# Refining a nanobody against a dynein light chain

The surface this nanobody covers on a dynein light chain from Sphaeropleales includes a loop near the N terminus, the short strand that follows it, and one face of a helix rich in acidic side chains. All structures and binding effects described here are computed, and none has been measured.

Target sequence: MASGVELRKAVIKNADMSEEMQADAVDCATQALEKYNIEKDIAAYIKKEFDKKYNPTWHCIVGRNFGSYVTHETKHFIYFYLGQVAILLFKSG

Starting nanobody sequence: QVQLVESGGGLVQAGGSLRLSCAASGSIFRFYAMGWYRQAPGKQRELVAAIRPKGKAKYADSVKGRFTLSRDNAKNTVYLQMNSLKPEDTAVYYCNVQGDDDYWGQGTQVTVSS

Modelled complex:
Amino acid sequence: MASGVELRKAVIKNADMSEEMQADAVDCATQALEKYNIEKDIAAYIKKEFDKKYNPTWHCIVGRNFGSYVTHETKHFIYFYLGQVAILLFKSG
Amino acid sequence: QVQLVESGGGLVQAGGSLRLSCAASGSIFRFYAMGWYRQAPGKQRELVAAIRPKGKAKYADSVKGRFTLSRDNAKNTVYLQMNSLKPEDTAVYYCNVQGDDDYWGQGTQVTVSS
């Protein structure tokens, strides 16, 4: 029974990223899901926060069922679930 | 791989206090959010408090104002201070990390007598 507090389970499926940055991605996504319900707004929040902290240019895709094929900078790629939501976050450019 | 050990449970009279501890092994503990859960007999496990890596905590409505969750990242430990305990707080208390580990320890029993 929900009781006014939630902590979504994080599962990292694929990462080429430092451990600290991976954890930051999970925390950032957690905050995004607390603030926004629409997937594009969630993605925008995460992308903007990572651009600020780790420099441009980051790209973020948020959804439940998508395929992807991307080219990314070494050590700047993560694909993870936060609850049932899939999040792809990477730097390119 | 994170290993978690809960401690600090016990028997206490209503109105009393207990402090639960959750000691974690592993270098990534301090980077992830942490939750305290409880499960009373015949009930589903419920999240009662969660704390972000940077220290902001949130609480279930049933424990707000009575429970305080804090973390000591130097010791890889989180603490749940439970004040003004009620019989309905009786449960096994577990901690868990919002990481990629998906295991539960034995927990620590809290029993509040009237």

Numbering runs sequentially along each chain, not by an antibody scheme. Residues belong to the binder unless identified as the target's. Each mutant is built from and compared with the parent, the best design up to that point.

## The starting contacts on the helix and loop

As a variant of the parent, R52T+Q98Y+D100E is predicted to be a far weaker binder. In the parent, R52 of CDR2 forms a salt bridge with target D27 and a hydrogen bond with target Q31. Q98 of CDR3 rests on target L7 and hydrogen-bonds to target T30 and the backbone of target R8, while D100 has no steady contact. The mutant yields no reliable pose, so its own contacts are unknown.

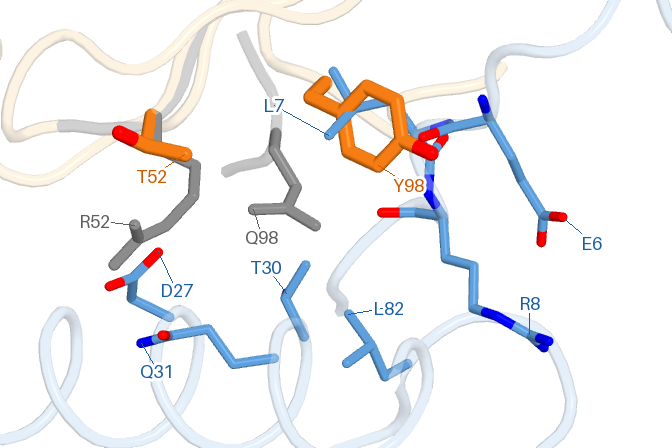
R52T and Q98Y overlaid on the parent's pose near target L7, R8 and D27, with old side chains in gray, new ones in orange and target residues in blue. Dashes in these pictures mark polar contacts in a single prediction; the description keeps to bonds found in a majority of the models.

In the modelled complex, R52T+Q98Y strongly reduces affinity. The pose is again uncertain, so D100E is not needed for the decline. Threonine lacks arginine's charge and reach, and tyrosine is bulkier than glutamine, but their effects cannot be separated here.

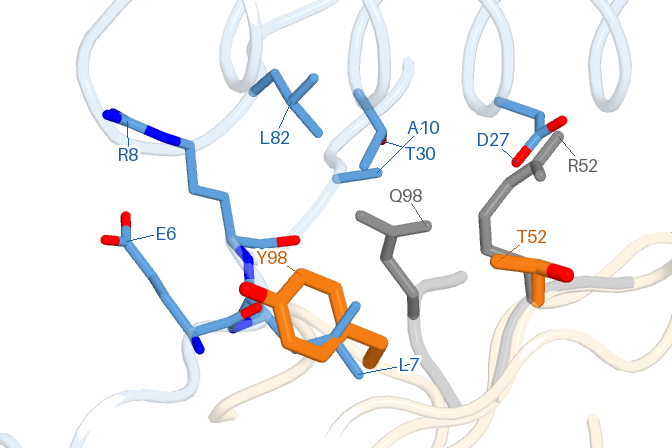
R52T and Q98Y superimposed on the parent's pose beside target L7, D27 and T30.

F31L+G35E+A50G is predicted to be unfavorable for binding. In the parent, F31 of CDR1 lies against target E20 and A23, A50 of CDR2 meets target L7, and G35 grazes that same leucine. No dependable pose emerges. Trimming nonpolar side chains while placing a charge near a leucine may be the cause.

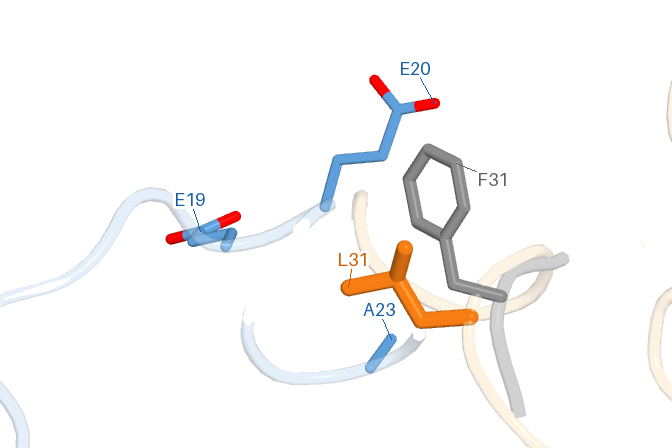
F31L laid onto the parent's pose near target E19, E20 and A23.

Relative to the parent, I28R+Q98Y is expected to bind much more weakly. I28 of CDR1 only brushes target E19, which an arginine might pair with, while the tyrosine removes the hydrogen-bonding amide of Q98. The mutant cannot be placed with confidence, leaving the cause open.

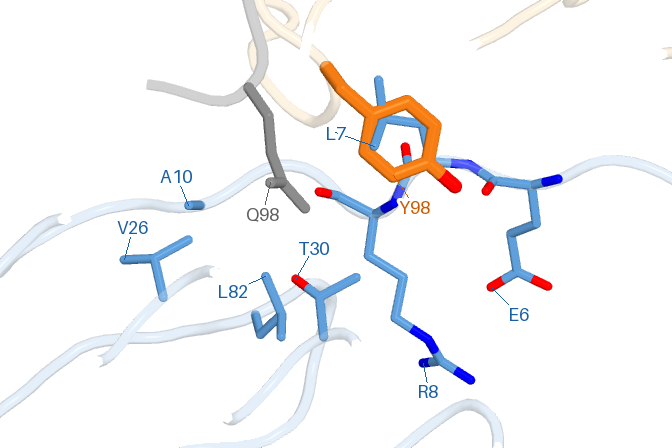
Q98Y overlaid on the parent's pose among target L7, R8 and T30.

## CDR3 at the strand and CDR1 at the helix

F31I+Q98Y+G99S enhances the computed affinity and becomes the parent. The pose shifts. Y98 still rests on target L7, but the glutamine's hydrogen bonds give way to a backbone-to-backbone bond with target A10. I31 moves onto target Q22, and S99 lightly touches target K9 and A10. Y32 leaves the helix for target A10, while K54 gains a salt bridge with target E20. Since Q98Y also appears in poorer mutants, its effect probably depends on the accompanying mutations and the pose.

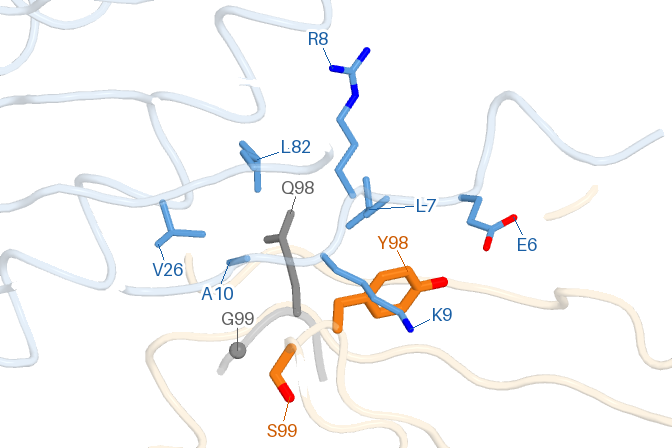
Q98Y and G99S beside target L7, R8, K9 and A10.

I28N+Y98M+S99D is unfavorable for predicted binding. N28 settles against target E19, and M98 keeps the backbone bond to target A10 while lying along target L7, R8 and K9. D99, like the serine, hardly engages the target. The contacts do not explain the decline, a reminder that wider contact need not improve a design.

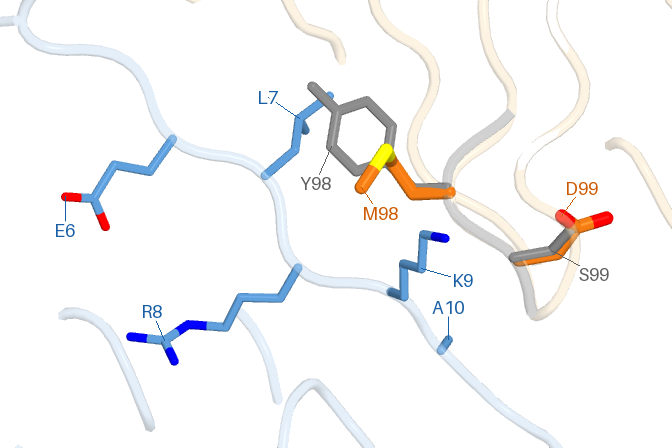
Y98M and S99D along the target segment from E6 to A10.

As a variant of the parent, I28R+K54L is predicted to bind more strongly, and it is carried forward. R28 turns a marginal contact into a salt bridge with target E19 and a hydrogen bond with target Q22. In CDR2, L54 gives up the lysine's salt bridges with target E20 and D24, but keeps its packing on the helix and its backbone bond to target D27. It also removes a positive charge near target K53. Either the new pairing or the relief of repulsion could account for the gain.

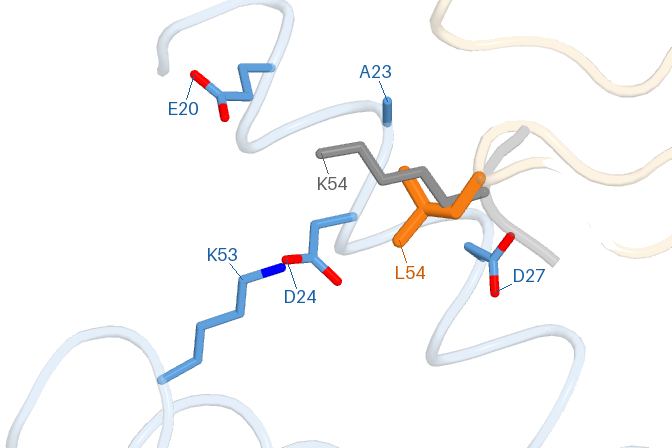
K54L near target E20, A23, D24, D27 and K53.

## CDR2 and the acidic helix face

In the modelled complex, R52Y+L54Y+K58Y greatly reduces affinity. The parent's R52 now forms salt bridges with target D27 and E34, and K58, also in CDR2, pairs with target E34. Tyrosines cannot supply these charges, and a ring at position 54 adds bulk against the helix. No reliable pose is found, so these explanations remain inferences.

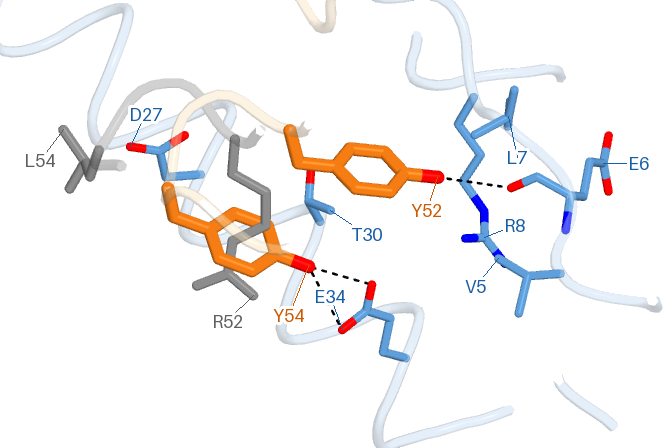
R52Y and L54Y with target L7, D27, T30 and E34.

S27R+K58F is predicted to be unfavorable for binding. Position 27 in CDR1 makes no steady contact as either residue. F58 keeps contact with target V5 but loses target G4 and the salt bridge with target E34. The lost charge pair is a plausible cause, although R28 also loses its hydrogen bond to target Q22.

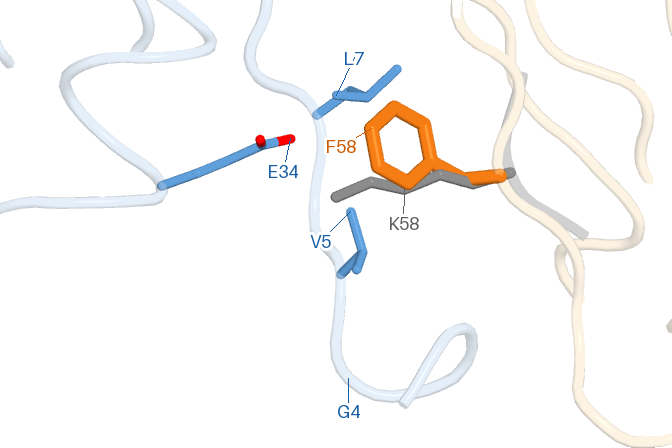
K58F near target G4, V5 and E34.

Compared with the parent, R52F+P53I+Y59M is a far weaker binder in the prediction. These CDR2 mutations remove the charge of R52, a proline nestled against target A23, V26 and D27, and a tyrosine that skims target V5. The pose becomes uncertain. Losing the salt bridges and the proline's hold on loop shape could both contribute.

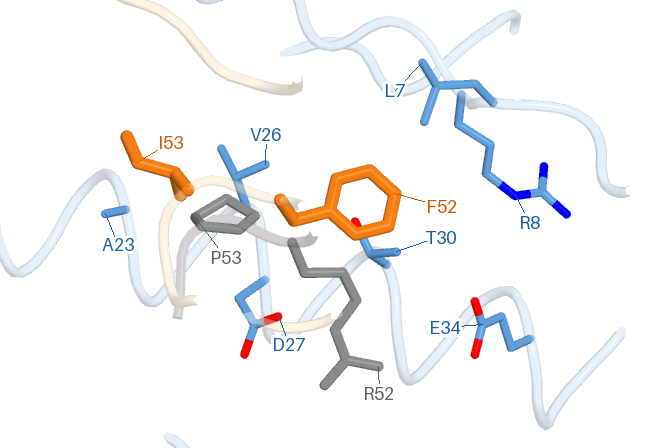
R52F and P53I by target A23, V26, D27 and E34.

## Position 98 on the loop and position 52 on the helix

M34V+Y98N+D100E enhances the modelled affinity and becomes the parent. N98 keeps the contact with target L7 and the backbone bond to target A10, and adds a hydrogen bond to the backbone of target R8. A small amide is chemically well suited to such exposed backbone. E100 lies on target V11 as the aspartate did, and V34 in CDR1 just reaches target L7. A50 and K58 lose some packing on the target loop. No single mutation can be credited.

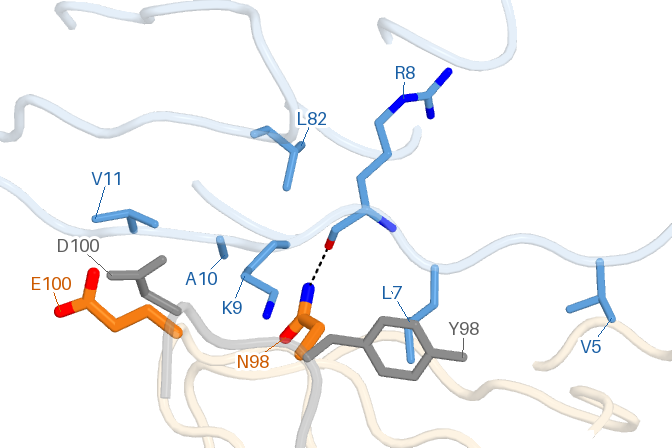
Y98N and D100E beside target L7, R8, A10 and V11.

A33G+R52T+N98Y is unfavorable for computed binding. T52 hydrogen-bonds to target D27 but loses the arginine's salt bridges and its packing on target T30 and Q31. Y98 trades the bond to the backbone of target R8 for contact with target E6. Position 33 in CDR1 remains barely in reach of target L7.

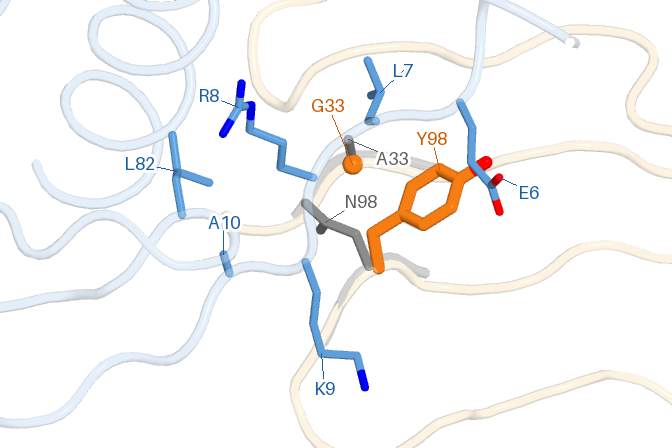
A33G and N98Y near target E6, L7 and R8.

As a variant of the parent, A33G+N98Y is predicted to bind about equally well, and the parent is kept. Y98 again loses the bond to target R8, perhaps offset by its contact with target E6 and by A50 and R52 packing on target L7. This mutant differs from the previous one only in retaining R52, which ties that decline to R52T.

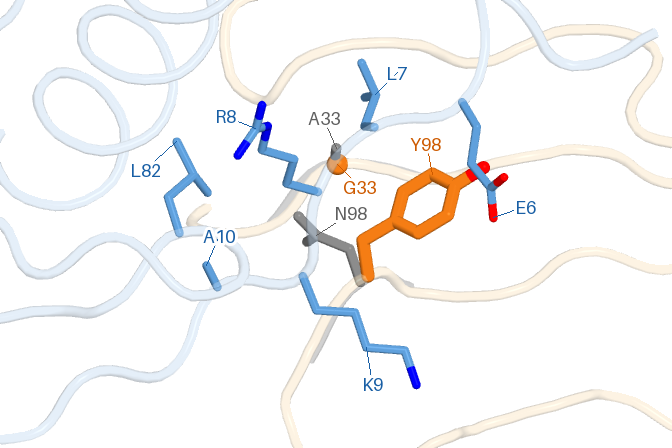
A33G and N98Y along the target segment from E6 to A10.

In the modelled complex, R52T+K56G+N98Y sharply reduces affinity. Position 56 in CDR2 has no steady contact before or after, and Y98 lies on target L7 and K9. T52 again offers only a hydrogen bond to target D27. New packing by I31, A33 and A50 apparently cannot replace the salt bridges.

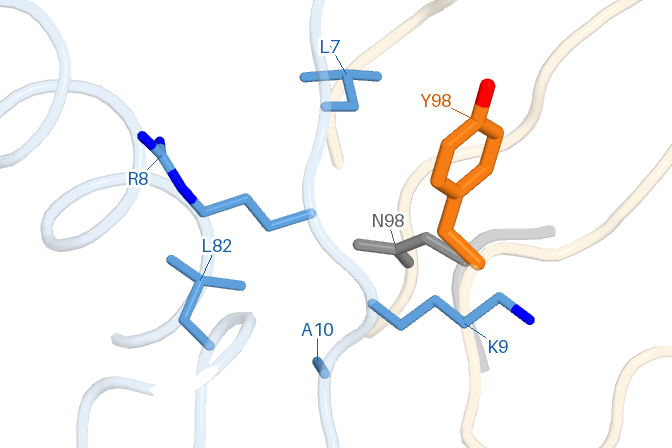
N98Y beside target L7, K9 and A10.

## The edges and center of the interface

I31R+S99L is predicted to be highly unfavorable for binding. I31 packs on target E19, Q22 and A23, whereas R31 forms a salt bridge with target E19 and a hydrogen bond with target Q22. L99 spreads over target L7, R8 and K9. Meanwhile, R28 loses its bond to target Q22 and N98 its bond to target R8. The larger side chains may be displacing useful interactions made by their neighbors.

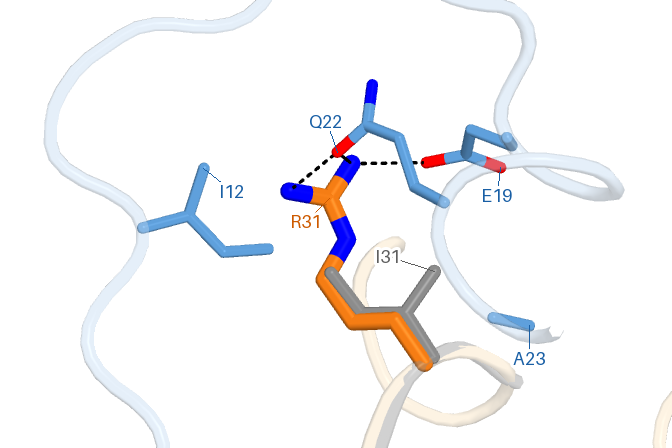
I31R among target I12, E19, Q22 and A23.

Against the parent, R52M+E100A is expected to be a much weaker binder. A100 keeps the contact with target V11 and adds a backbone bond to target A10. M52 is long but uncharged, and retains only the packing on target T30. This suggests that length cannot stand in for charge at position 52, although E100A may share the cost.

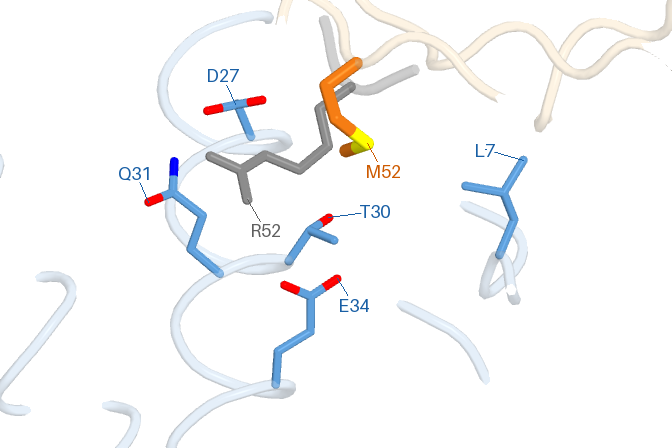
R52M facing target D27, T30, Q31 and E34.

R52T+N98Y, tested on the current parent, greatly reduces the computed affinity. T52 exchanges the salt bridges for a hydrogen bond to target D27, while Y98 keeps its backbone bond to target A10 but loses the bond to target R8. Because N98Y is tolerated alongside A33G, R52T is the likelier cause.

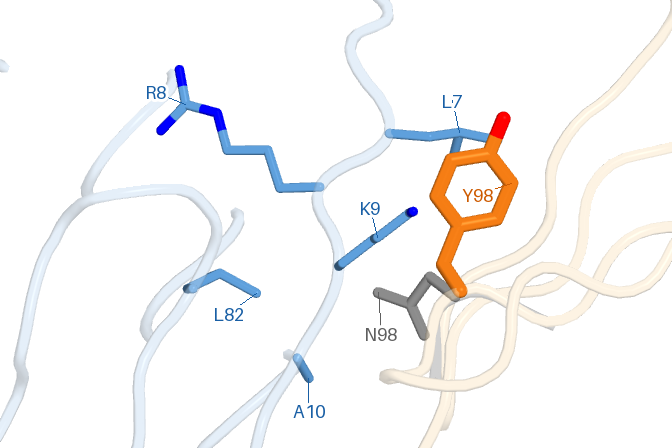
N98Y against target L7, R8 and A10.

R30G+R52T+N98Y is very unfavorable for predicted binding. In CDR1, G30 loses the arginine's contact with target E20, and R28 lets go of target Q22. Y98 covers the target loop from E6 to K9, but T52 still lacks the salt bridges. The decline is large with or without R30G, so that mutation's own effect is unclear.

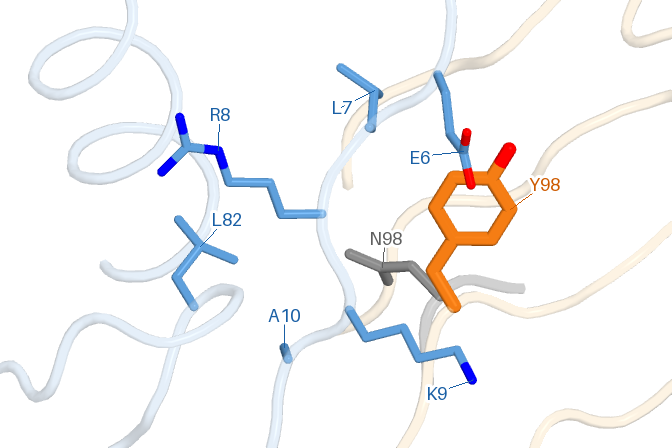
N98Y alongside target E6, L7, R8 and K9.

As a variant of the parent, I31L+R52T+L54K is predicted to bind far more weakly. L31 keeps the isoleucine's contacts and adds target I12. K54 regains a salt bridge with target D24, but again sits close to the like charge of target K53. With T52 only hydrogen-bonding to target D27, a nearby lysine seems to be no substitute for R52.

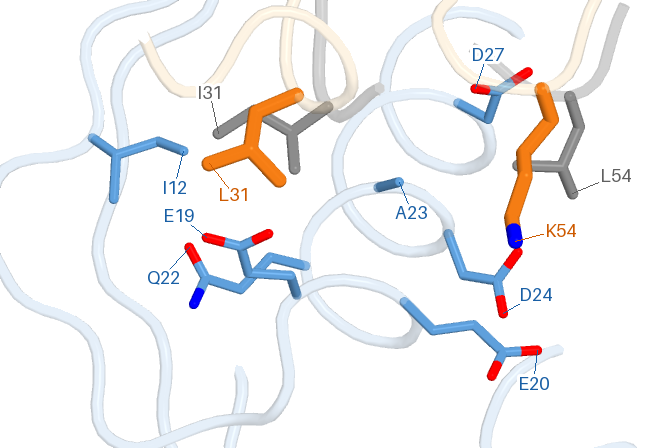
I31L and L54K near target I12, Q22, D24 and D27.

## What this surface asks of a binder

The best design overall carries I28R+F31I+M34V+K54L+Q98N+G99S+D100E relative to the start. It is predicted to bind far more strongly than the starting nanobody, with a confidently modelled interface.

Final nanobody sequence: QVQLVESGGGLVQAGGSLRLSCAASGSRFRIYAVGWYRQAPGKQRELVAAIRPLGKAKYADSVKGRFTLSRDNAKNTVYLQMNSLKPEDTAVYYCNVNSEDDYWGQGTQVTVSS

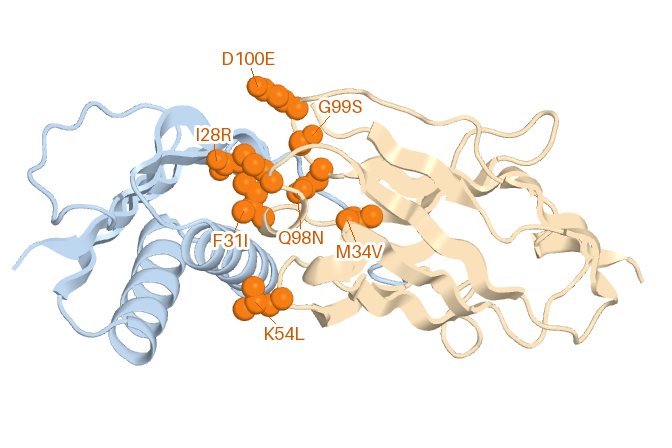
The final complex, with the target in pale blue, the binder in pale orange and side chains that differ from the start as orange spheres.

The predictions most consistently favor arginine at position 52, where a long, positive side chain reaches target D27 and E34. Every mutant that replaces it fares worse. K58 adds a charge pair with target E34, while P53 and an uncharged L54 pack on the helix. In CDR1, the favored combination has R28 hydrogen-bonding to target Q22, nonpolar I31 against target E19, Q22 and A23, and Y32 on target A10.

On the target's loop and strand, the models favor backbone hydrogen bonds supported by modest packing. Position 98 rests on target L7 and pairs with the backbone of target A10. Asparagine there also bonds to target R8, though tyrosine is tolerated alongside A33G. Framework L47 covers target V5 and E6, and E100 meets target V11.

The predictions argue against removing the charge at position 52 and, less firmly, at position 58. They also caution against placing a positive charge near target K53, or enlarging positions 31 and 99 together at the expense of neighboring hydrogen bonds.